# Supplementary Note: Substitutions in an Antibody Fv Modelled Against a DUF1905 Domain-Containing Protein

The target was a DUF1905 domain-containing protein from an unclassified member of the Armatimonadota; the chain studied may be one domain of it.

Target sequence: MEIPFEAVAFEWRGPAPFLFARLPEEAAAQVRAVARELSYGWGCITCTVTVGDTTVKTSLMPKDGGYLVPLKVDLQRAENLTVDSVVVGTVRLGSG

The site combined a loop running from S39 to C44, in which W42 and Y40 offered aromatic surface, with neighboring strands carrying F18, F20, M61 and P70. Basic residues, among them R32, R36, K63 and K72, lay around these apolar patches.

The binder was an antibody Fv. Its residues carry the prefix H: (heavy chain) or L: (light chain), and residues without a prefix belong to the target. Numbering is sequential along each chain shown. In the starting model, H:F33, H:Y47, H:Y50 and H:Y58 packed on W42, H:F54 reached F18, F20, M61 and P70, and L:K55 lay against Y40.

Starting binder sequence: VH: EVQLQESGPSLVKPSQTLSLTCSVTGDSVTSGFRNWIRKFPGNKLEYMGYINEFGFTYYNPSLKSRISITRDTSKNQYYLQLNSVTTEDTATYYCARGEPDGALHYWGQGTTLTVSS VL: DVLMTQTPLSLPVSLGDQASISCRSSQSLLSKDGYSSLEWYLQKPGQSPKLLIYKVSNRFSGVPDRFSGSGSGTDFTLKISRVEAEDLGVYYCFQVNINSATFGAGTKLELK

Folding the sequences together gives this model.
Amino acid sequence: MEIPFEAVAFEWRGPAPFLFARLPEEAAAQVRAVARELSYGWGCITCTVTVGDTTVKTSLMPKDGGYLVPLKVDLQRAENLTVDSVVVGTVRLGSG
Amino acid sequence: EVQLQESGPSLVKPSQTLSLTCSVTGDSVTSGFRNWIRKFPGNKLEYMGYINEFGFTYYNPSLKSRISITRDTSKNQYYLQLNSVTTEDTATYYCARGEPDGALHYWGQGTTLTVSS
Amino acid sequence: DVLMTQTPLSLPVSLGDQASISCRSSQSLLSKDGYSSLEWYLQKPGQSPKLLIYKVSNRFSGVPDRFSGSGSGTDFTLKISRVEAEDLGVYYCFQVNINSATFGAGTKLELK
């Protein structure tokens, strides 16, 4: 299941930058529709994220009724993502 | 090689604050879920809480008003603070690295803490 | 709060025996928000706990195939097909969900 999204990258607190994009409500609703089947444990959902030409494995993090997409350092470097970058990407849910 | 090592006092008086450190080597403290677990006399285990990659925390409701989990990325350490301890907090304390599914892959050796007057 | 009940609390065996340990939850580990994770740990004497099984039935890396996990809902079982001396210790089940994480009381696997 592939879910397109567009969101602004933001920093979550800490001494080292943690970059996220919050799924917009339309995308988050699609994730919630399948969350019962795909989530385990603490409610995280395994996925791949594609931005530009770069695809990485990660997990969607549940937060405040929605989901955060972690923008890990190798994705940030490959796609030149920083705070306030507009992230246009696709989330593919599950591992296969 | 990922290693975790607990450190702190072995004895604390009732009503004081317990403070423990988990030192992490071979891995970044910001990688994975960083957990605290304790084992009471009699071999009962209690999950205490975590701080995850992003600084989000979870605390066991039975400890919620007394527990704090924090980290220091420059020292590659994370910490347990437990306020207002009683003799019932006497236990062996473990730090552990886990995954988002809750699986605890790497454990420290444990440190025994006694609460006694 | 989710209570995890393990039976038996003590399991005396001879080497080579099959062993079976039960874990039951006070409420279903299937939920509207997703499945809870159910895991098994072994603590050998003088060691820290070690992960054996995650997500009910998946063996962790390096765990021998004589260990198997099964179950769903409220009933879960760890089986050891042929007990070896290195398997002795205390076994714990553990459930995790978004709001809760609970260990069972433990089952001591020991020689008769």
């Amino acid at each position: 299941m592939e879910i397109p999204f567009e969101a602004v990258a933001f920093e979550w607190r800490g001494p080292a930058p943690f970059l996220f994009a919050r799924l917009p409500e339309e995308a988050a609703a699609q994730v919630r529709a399948v969350a019962r089947e795909l989530s385990y444990g603490w409610g995280c959902i395994t996925c791949t994220v594609t931005v530009g030409d770069t695809t990485v494995k990660t997990s969607l993090m549940p937060k405040d009724g929605g989901y955060l997409v972690p923008l890990k350092v190798d994705l940030q470097r490959a796609e030149n993502l920083t705070v306030d970058s507009v992230v246009v990407g696709t989330v593919r849910l599950g591992s296969g | 090689e990922v290693q975790l090592q607990e450190s702190g006092p072995s004895l604390v008086k009732p009503s004081q604050t317990l403070s423990l450190t988990c030192s992490v080597t071979g891995d970044s403290v910001t990688s994975g879920f960083r957990n605290w677990i304790r084992k009471f006399p009699g071999n009962k285990l209690e999950y205490m809480g975590y701080i995850n990659e992003f600084g989000f925390t979870y605390y066991n409701p039975s400890l919620k008003s007394r527990i704090s989990i924090t980290r220091d990325t420059s020292k590659n350490q994370y910490y347990l603070q437990l306020n207002s301890v009683t003799t019932e907090d006497t236990a062996t304390y473990y730090c552990a690295r886990g995954e988002p599914d809750g699986a605890l892959h790497y454990w420290g050796q444990g440190t025994t803490l006694t609460v006694s007057s | 709060d989710v209570l995890m009940t393990q039976t038996p609390l003590s399991l005396p065996v001879s080497l080579g025996d099959q062993a079976s340990i039960s874990c039951r939850s006070s409420q279903s580990l299937l939920s509207k928000d997703g499945y809870s994770s159910l895991e098994w740990y072994l603590q050998k004497p003088g060691q820290s706990p070690k992960l054996l099984i995650y997500k009910v039935s998946n063996r962790f890396s390096g765990v021998p195939d004589r260990f198997s996990g099964s179950g769903s809902g409220t009933d879960f079982t760890l089986k050891i097909s042929r007990v070896e001396a290195e398997d002795l210790g205390v076994y714990y089940c553990f459930q995790v969900n978004i709001n809760s994480a609970t260990f069972g009381a433990g089952t001591k696997l020991e020689l008769k």

Structures and binding effects alike were computed, the latter from a structure prediction model's scoring of the interface, and nothing was measured. Each trial was compared with the parent sequence, meaning the best design up to that point.

## Trial 1. L:G34V/L:Y35P/L:I98E

Three light-chain substitutions were made together. L:G34, in CDR-L1, had only grazed A35, R36 and S39. L:Y35, beside it, packed on Y40 and shared backbone hydrogen bonds with S39 and G41. L:I98, in CDR-L3, packed on W42 and was backbone-bonded to G41.

Adding L:G34V/L:Y35P/L:I98E to the binder was predicted to make binding tighter, so all three were carried forward. L:V34 now packed on G43, L:P35 on R36, and L:E98 on P62; the backbone bonds to G41 survived, while the one to S39 was lost. The added apolar surface of valine may have helped, but the three effects could not be separated.

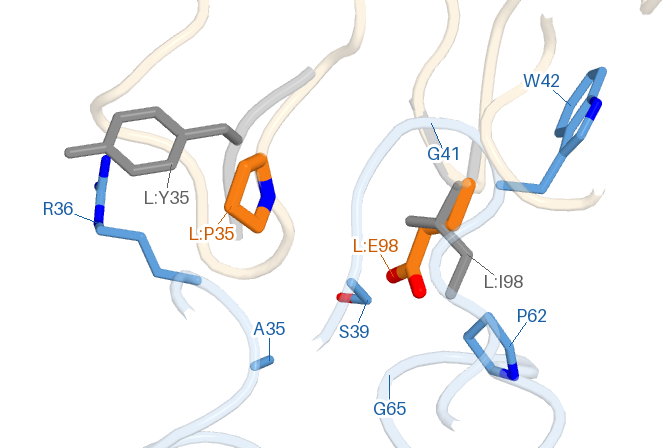
Close-up of L:Y35P and L:I98E near target residues R36, G41, W42 and P62, with the old side chains in gray, the new ones in orange and the target's residues in blue. Throughout, dashed lines are the polar contacts of just the one model drawn; the text follows the consensus of the predictions, so the two can differ.

## Trial 2. H:N52V/L:K55V/L:E98F

H:N52, in CDR-H2, made slight contact with M61. L:K55, in CDR-L2, packed on Y40, and L:E98 packed on P62 while keeping its backbone bond to G41.

Predicted binding after H:N52V/L:K55V/L:E98F was far weaker, and the parent sequence was retained. The model gave no trustworthy placement for any of the three new residues. Valine is shorter than lysine and may have covered Y40 less well, but the trial did not isolate that change. Apolar character at L:98 was not an adequate explanation by itself, since the starting design had isoleucine there.

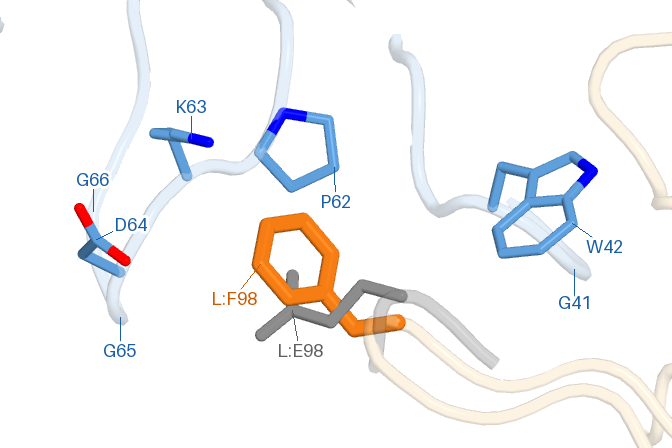
Close-up of L:E98F, with target residues G41, W42, P62 and K63 among those drawn.

## Trial 3. L:S100W

L:S100, in CDR-L3, sat at the margin of the interface and touched W42 only lightly. The substitution put a large aromatic ring in place of a small polar side chain.

For L:S100W, predicted binding held steady versus the parent sequence, which was kept. The tryptophan found no lasting contact with the target, and H:P100 no longer packed on C44. The ring probably pointed away from the surface, so its size brought no benefit.

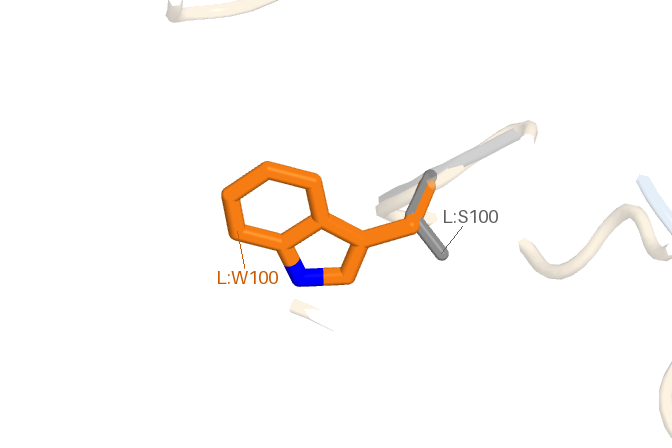
Close-up of L:S100W, where no target residue lies close enough to be drawn.

## Trial 4. H:F56M/L:L30Y

H:F56, in CDR-H2, packed on W12, F20, M61 and L68. L:L30, in CDR-L1, contributed a hydrogen bond from its backbone to R36.

What happened to predicted binding with H:F56M/L:L30Y was that it went up, and both substitutions entered the parent sequence. H:M56 kept its packing on F20 and M61 but lost W12 and L68, and L:Y30 kept the backbone bond to R36. Methionine is flexible and apolar, which suits such a patch, yet the contacts did not explain the gain, nor which substitution produced it.

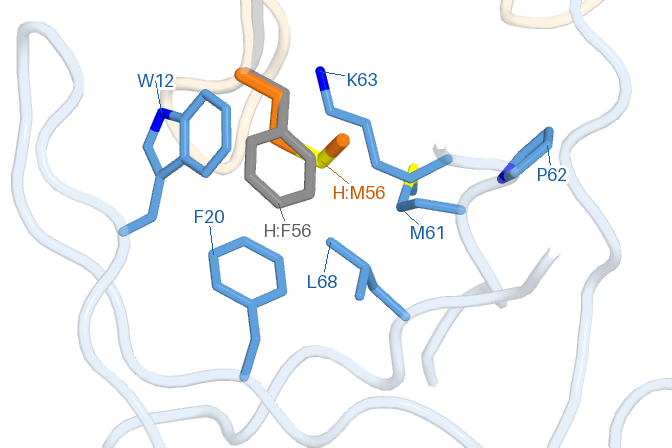
Close-up of H:F56M, with target residues W12, F20, M61 and L68 among those drawn.

## Trial 5. H:F54L

H:F54, in CDR-H2, had the broadest apolar contact in the heavy chain, packing on F18, F20, M61, P70 and K72. Leucine kept the hydrophobicity but removed the ring.

Versus the parent sequence, H:F54L was predicted to bind far worse, and it was not carried forward. The modelled leucine had no reliable position. The likely reason is that a smaller, non-aromatic side chain could not fill the space the phenylalanine had occupied.

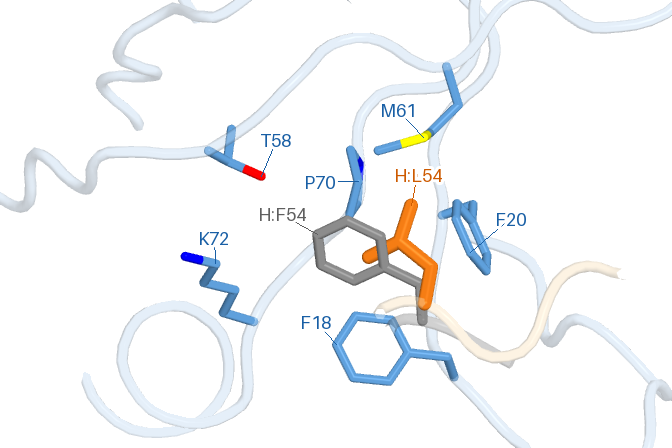
Close-up of H:F54L, with target residues F18, F20, M61, P70 and K72 among those drawn.

## Trial 6. H:F54G

The same phenylalanine, with the same five target neighbors, was replaced by glycine, which removed the side chain altogether.

Checked in silico, H:F54G looked like a large binder downgrade, and the parent sequence stood. Again no dependable pose emerged. Glycine offers no side chain to cover F18, F20 and M61, which probably accounts for the loss and agrees with the leucine result.

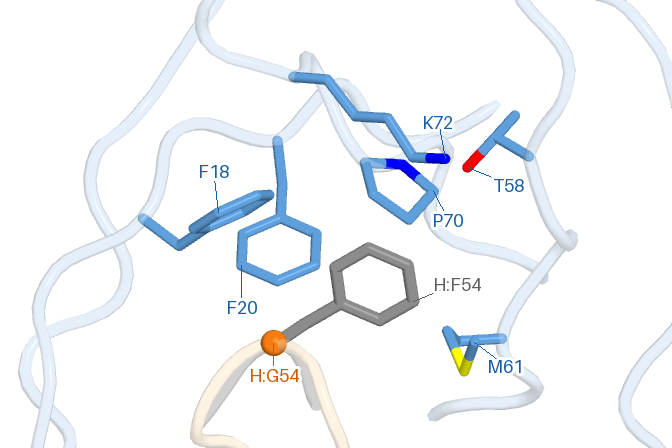
Close-up of H:F54G, with target residues F18, F20, M61, P70 and K72 among those drawn.

## Trial 7. H:G55H/L:S36Y

H:G55, in CDR-H2, held W12 through a backbone hydrogen bond. L:S36, in CDR-L1, came only marginally near G41. Both substitutions introduced larger, ring-bearing side chains.

Adding H:G55H/L:S36Y to the binder was expected to make binding weaker, and neither substitution was kept. H:H55 packed on P15 but no longer bonded to W12, and L:Y36 settled on nothing. Elsewhere, the H:D101 bond to Y40 and the L:P35 backbone bond to G41 disappeared. Added bulk may have disturbed the fit, though the trial did not show at which position.

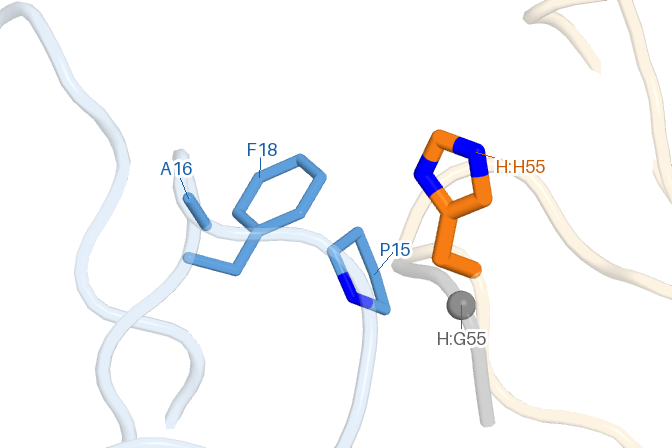
Close-up of H:G55H near target residues P15, A16 and F18.

## Trial 8. H:P100I/L:D33N

H:P100, in CDR-H3, packed on C44 and shared a backbone hydrogen bond with W42. L:D33, in CDR-L1, was backbone-bonded to R36.

Binding after H:P100I/L:D33N was stronger by prediction, and both substitutions were carried forward. H:I100 still packed on C44 but without the bond to W42, while L:N33 made only slight contact with A35 and R36. The listed contacts therefore did not explain the improvement, and the paired change left its source open.

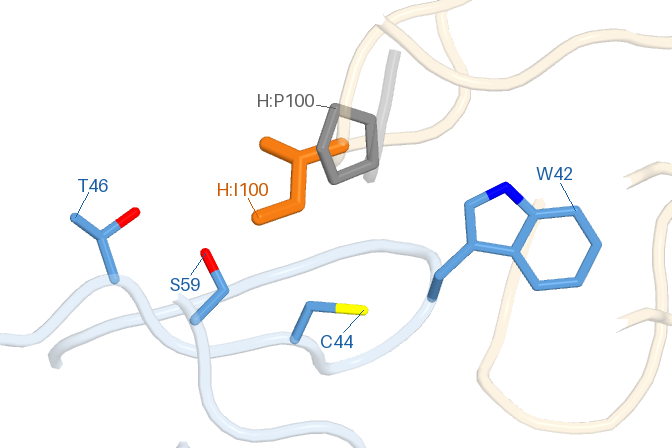
Close-up of H:P100I near target residues W42, C44, T46 and S59.

## Trial 9. H:Y50L/L:S36G

H:Y50, in CDR-H2, was one of several aromatic residues packed on W42. L:S36 remained a peripheral neighbor of G41.

For H:Y50L/L:S36G, predicted binding deteriorated greatly versus the parent sequence, which was retained. Neither new residue was placed with confidence. Loss of the tyrosine ring beside W42 is a plausible cause, but the accompanying glycine prevented a firm assignment.

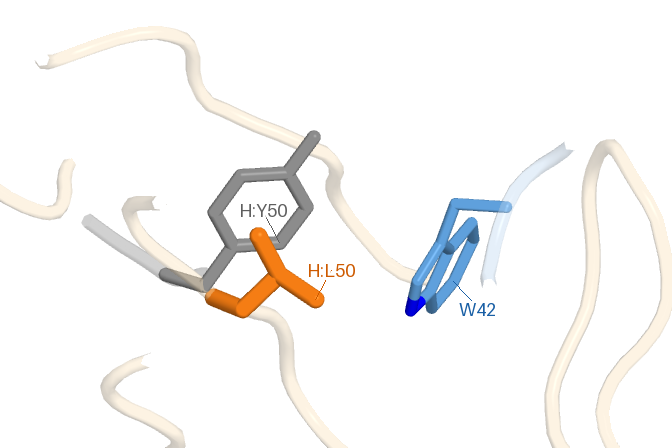
Close-up of H:Y50L near target residue W42.

## Trial 10. H:G55D/L:S100M

In the current parent sequence, H:G55 lightly touched W12, P15 and A16, and L:S100 lightly touched W42.

What happened to predicted binding with H:G55D/L:S100M was that it went down sharply, and the parent sequence was unchanged. H:D55 formed a backbone bond to W12 and packed on F18, while L:M100 still only brushed W42. H:I51, H:T57 and H:T70 all lost their packing on P15. A charged side chain against apolar F18 may have been unfavorable, although the two substitutions were not tested apart.

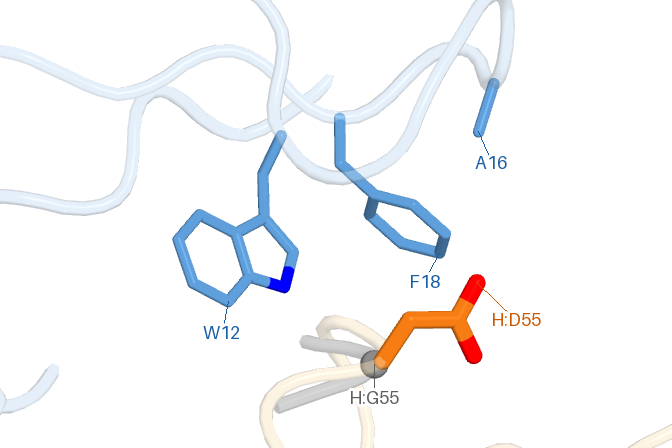
Close-up of H:G55D near target residues W12, A16 and F18.

## Trial 11. H:F33V

H:F33, in CDR-H1, packed on W42. Valine preserved its apolar character but was smaller and had no ring.

Versus the parent sequence, H:F33V was predicted to bind far worse, and it was set aside. The valine had no well-defined pose. It probably offered too little surface to replace the aromatic contact with W42.

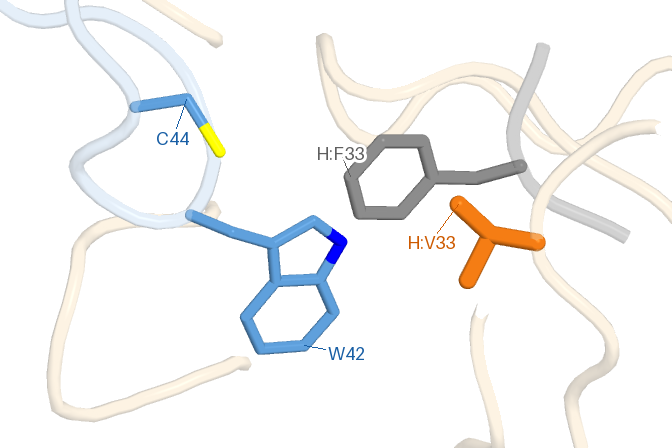
Close-up of H:F33V near target residues W42 and C44.

## Trial 12. H:D101R

H:D101, in CDR-H3, both packed on Y40 and hydrogen-bonded to it. Arginine reversed the charge and lengthened the side chain.

Checked in silico, H:D101R looked like a large binder downgrade, and aspartate was kept. The modelled arginine could not be positioned credibly. Its length and positive charge were probably poorly accommodated here.

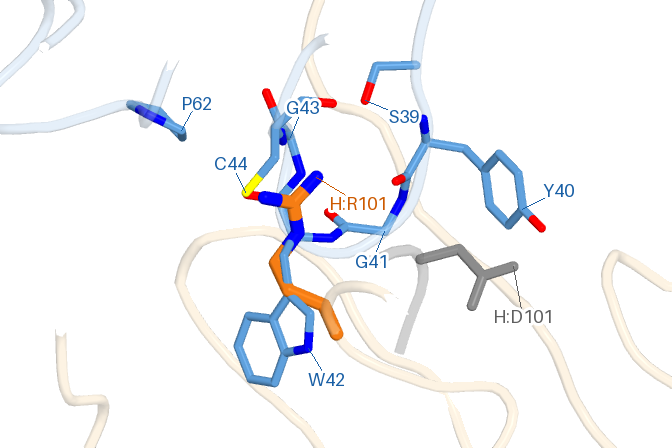
Close-up of H:D101R, with target residues S39, Y40, W42 and C44 among those drawn.

## Trial 13. H:D101H

The same aspartate, still bonded to and packed on Y40, was replaced by histidine, a shorter side chain than arginine and one with an aromatic ring.

Adding H:D101H to the binder was predicted to make binding tighter, and the substitution joined the parent sequence. H:H101 packed on Y40, hydrogen-bonded to S39 and to the backbone of C44, and shared a backbone bond with W42. Elsewhere, L:N33 gained a hydrogen bond to Y67. A compact ring able both to stack and to hydrogen-bond probably suited this mixed surface.

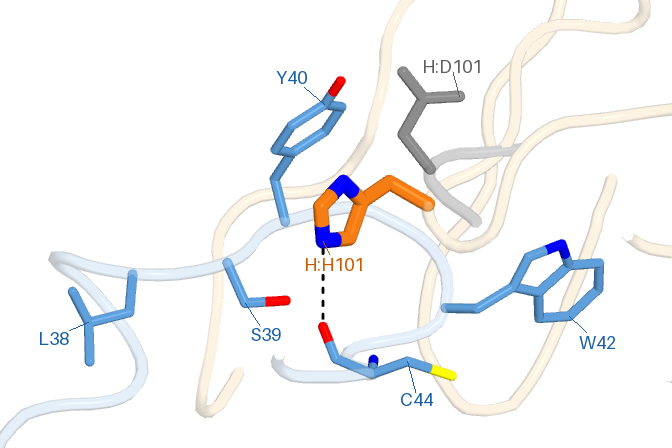
Close-up of H:D101H, with target residues S39, Y40, W42 and C44 among those drawn.

## Trial 14. H:G102R/L:V34P

H:G102, in CDR-H3, lay lightly against W42. L:V34 now packed on A35, S39 and Y40.

Predicted binding after H:G102R/L:V34P was far weaker, and neither substitution was kept. H:R102 made no lasting contact, and L:P34 packed on G43 instead. H:H101 lost its bonds to W42 and C44, and L:N33 exchanged Y67 for the backbone of R32. The bulky, charged arginine may have disturbed its neighbor H:H101, but the proline could also have contributed.

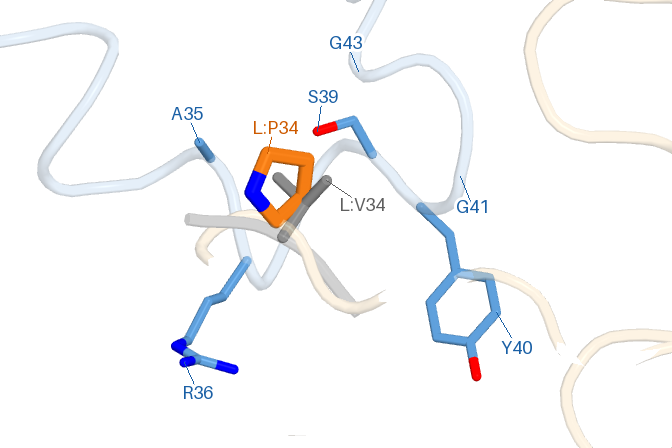
Close-up of L:V34P, with target residues A35, S39, Y40 and G43 among those drawn.

## Trial 15. L:S37G

L:S37, in CDR-L1, packed on Y40. Glycine removed its small polar side chain.

For L:S37G, predicted binding deteriorated versus the parent sequence, which was retained. L:G37 kept only faint contact with Y40 and G41, and H:H101 lost its bond to the backbone of C44. The missing side chain probably left Y40 less well covered.

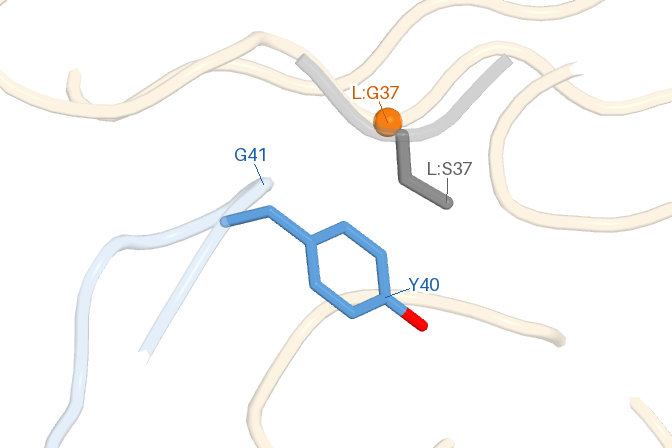
Close-up of L:S37G near target residues Y40 and G41.

## Final design

The best design overall was the one reached in trial 13. It combined H:F56M, H:P100I and H:D101H with L:L30Y, L:D33N, L:G34V, L:Y35P and L:I98E, and was predicted to bind far better than the starting design.

Final binder sequence: VH: EVQLQESGPSLVKPSQTLSLTCSVTGDSVTSGFRNWIRKFPGNKLEYMGYINEFGMTYYNPSLKSRISITRDTSKNQYYLQLNSVTTEDTATYYCARGEIHGALHYWGQGTTLTVSS VL: DVLMTQTPLSLPVSLGDQASISCRSSQSLYSKNVPSSLEWYLQKPGQSPKLLIYKVSNRFSGVPDRFSGSGSGTDFTLKISRVEAEDLGVYYCFQVNENSATFGAGTKLELK

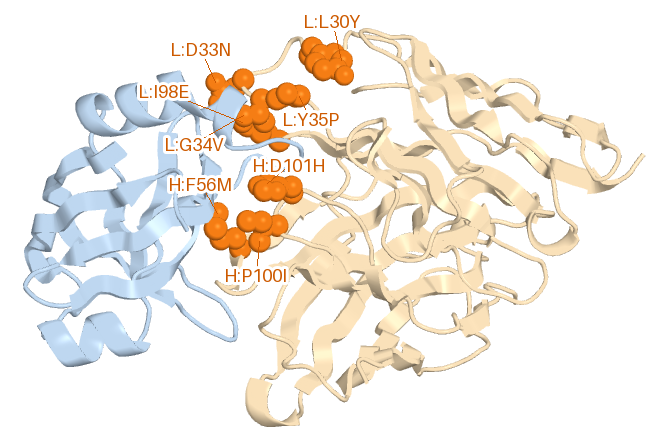
The whole final complex, with the target in pale blue, the binder in pale orange and the side chains that differ from the start as orange spheres.

## What this target wanted from a binder

The predictions favored large aromatic side chains at two heavy-chain positions. H:F54 covered the patch formed by F18, F20, M61, P70 and K72, and neither leucine nor glycine replaced it. H:F33 covered W42, where valine failed. H:Y50 probably had a similar role, but it was changed only alongside L:S36.

At H:101, beside Y40, the predictions favored a compact side chain able to pack and hydrogen-bond: histidine ranked above aspartate, and arginine far below both. L:S37 was better kept than reduced to glycine.

Glycine was the safer choice at H:55 and H:102, because the larger residues tried there accompanied losses, though always with a second substitution. L:S100 gained nothing from tryptophan. Methionine at H:56, isoleucine at H:100 and glutamate at L:98 belonged to improved combinations, so their separate contributions remained unknown. The predictions advised against trimming the aromatic contacts or placing a long, charged side chain at H:101.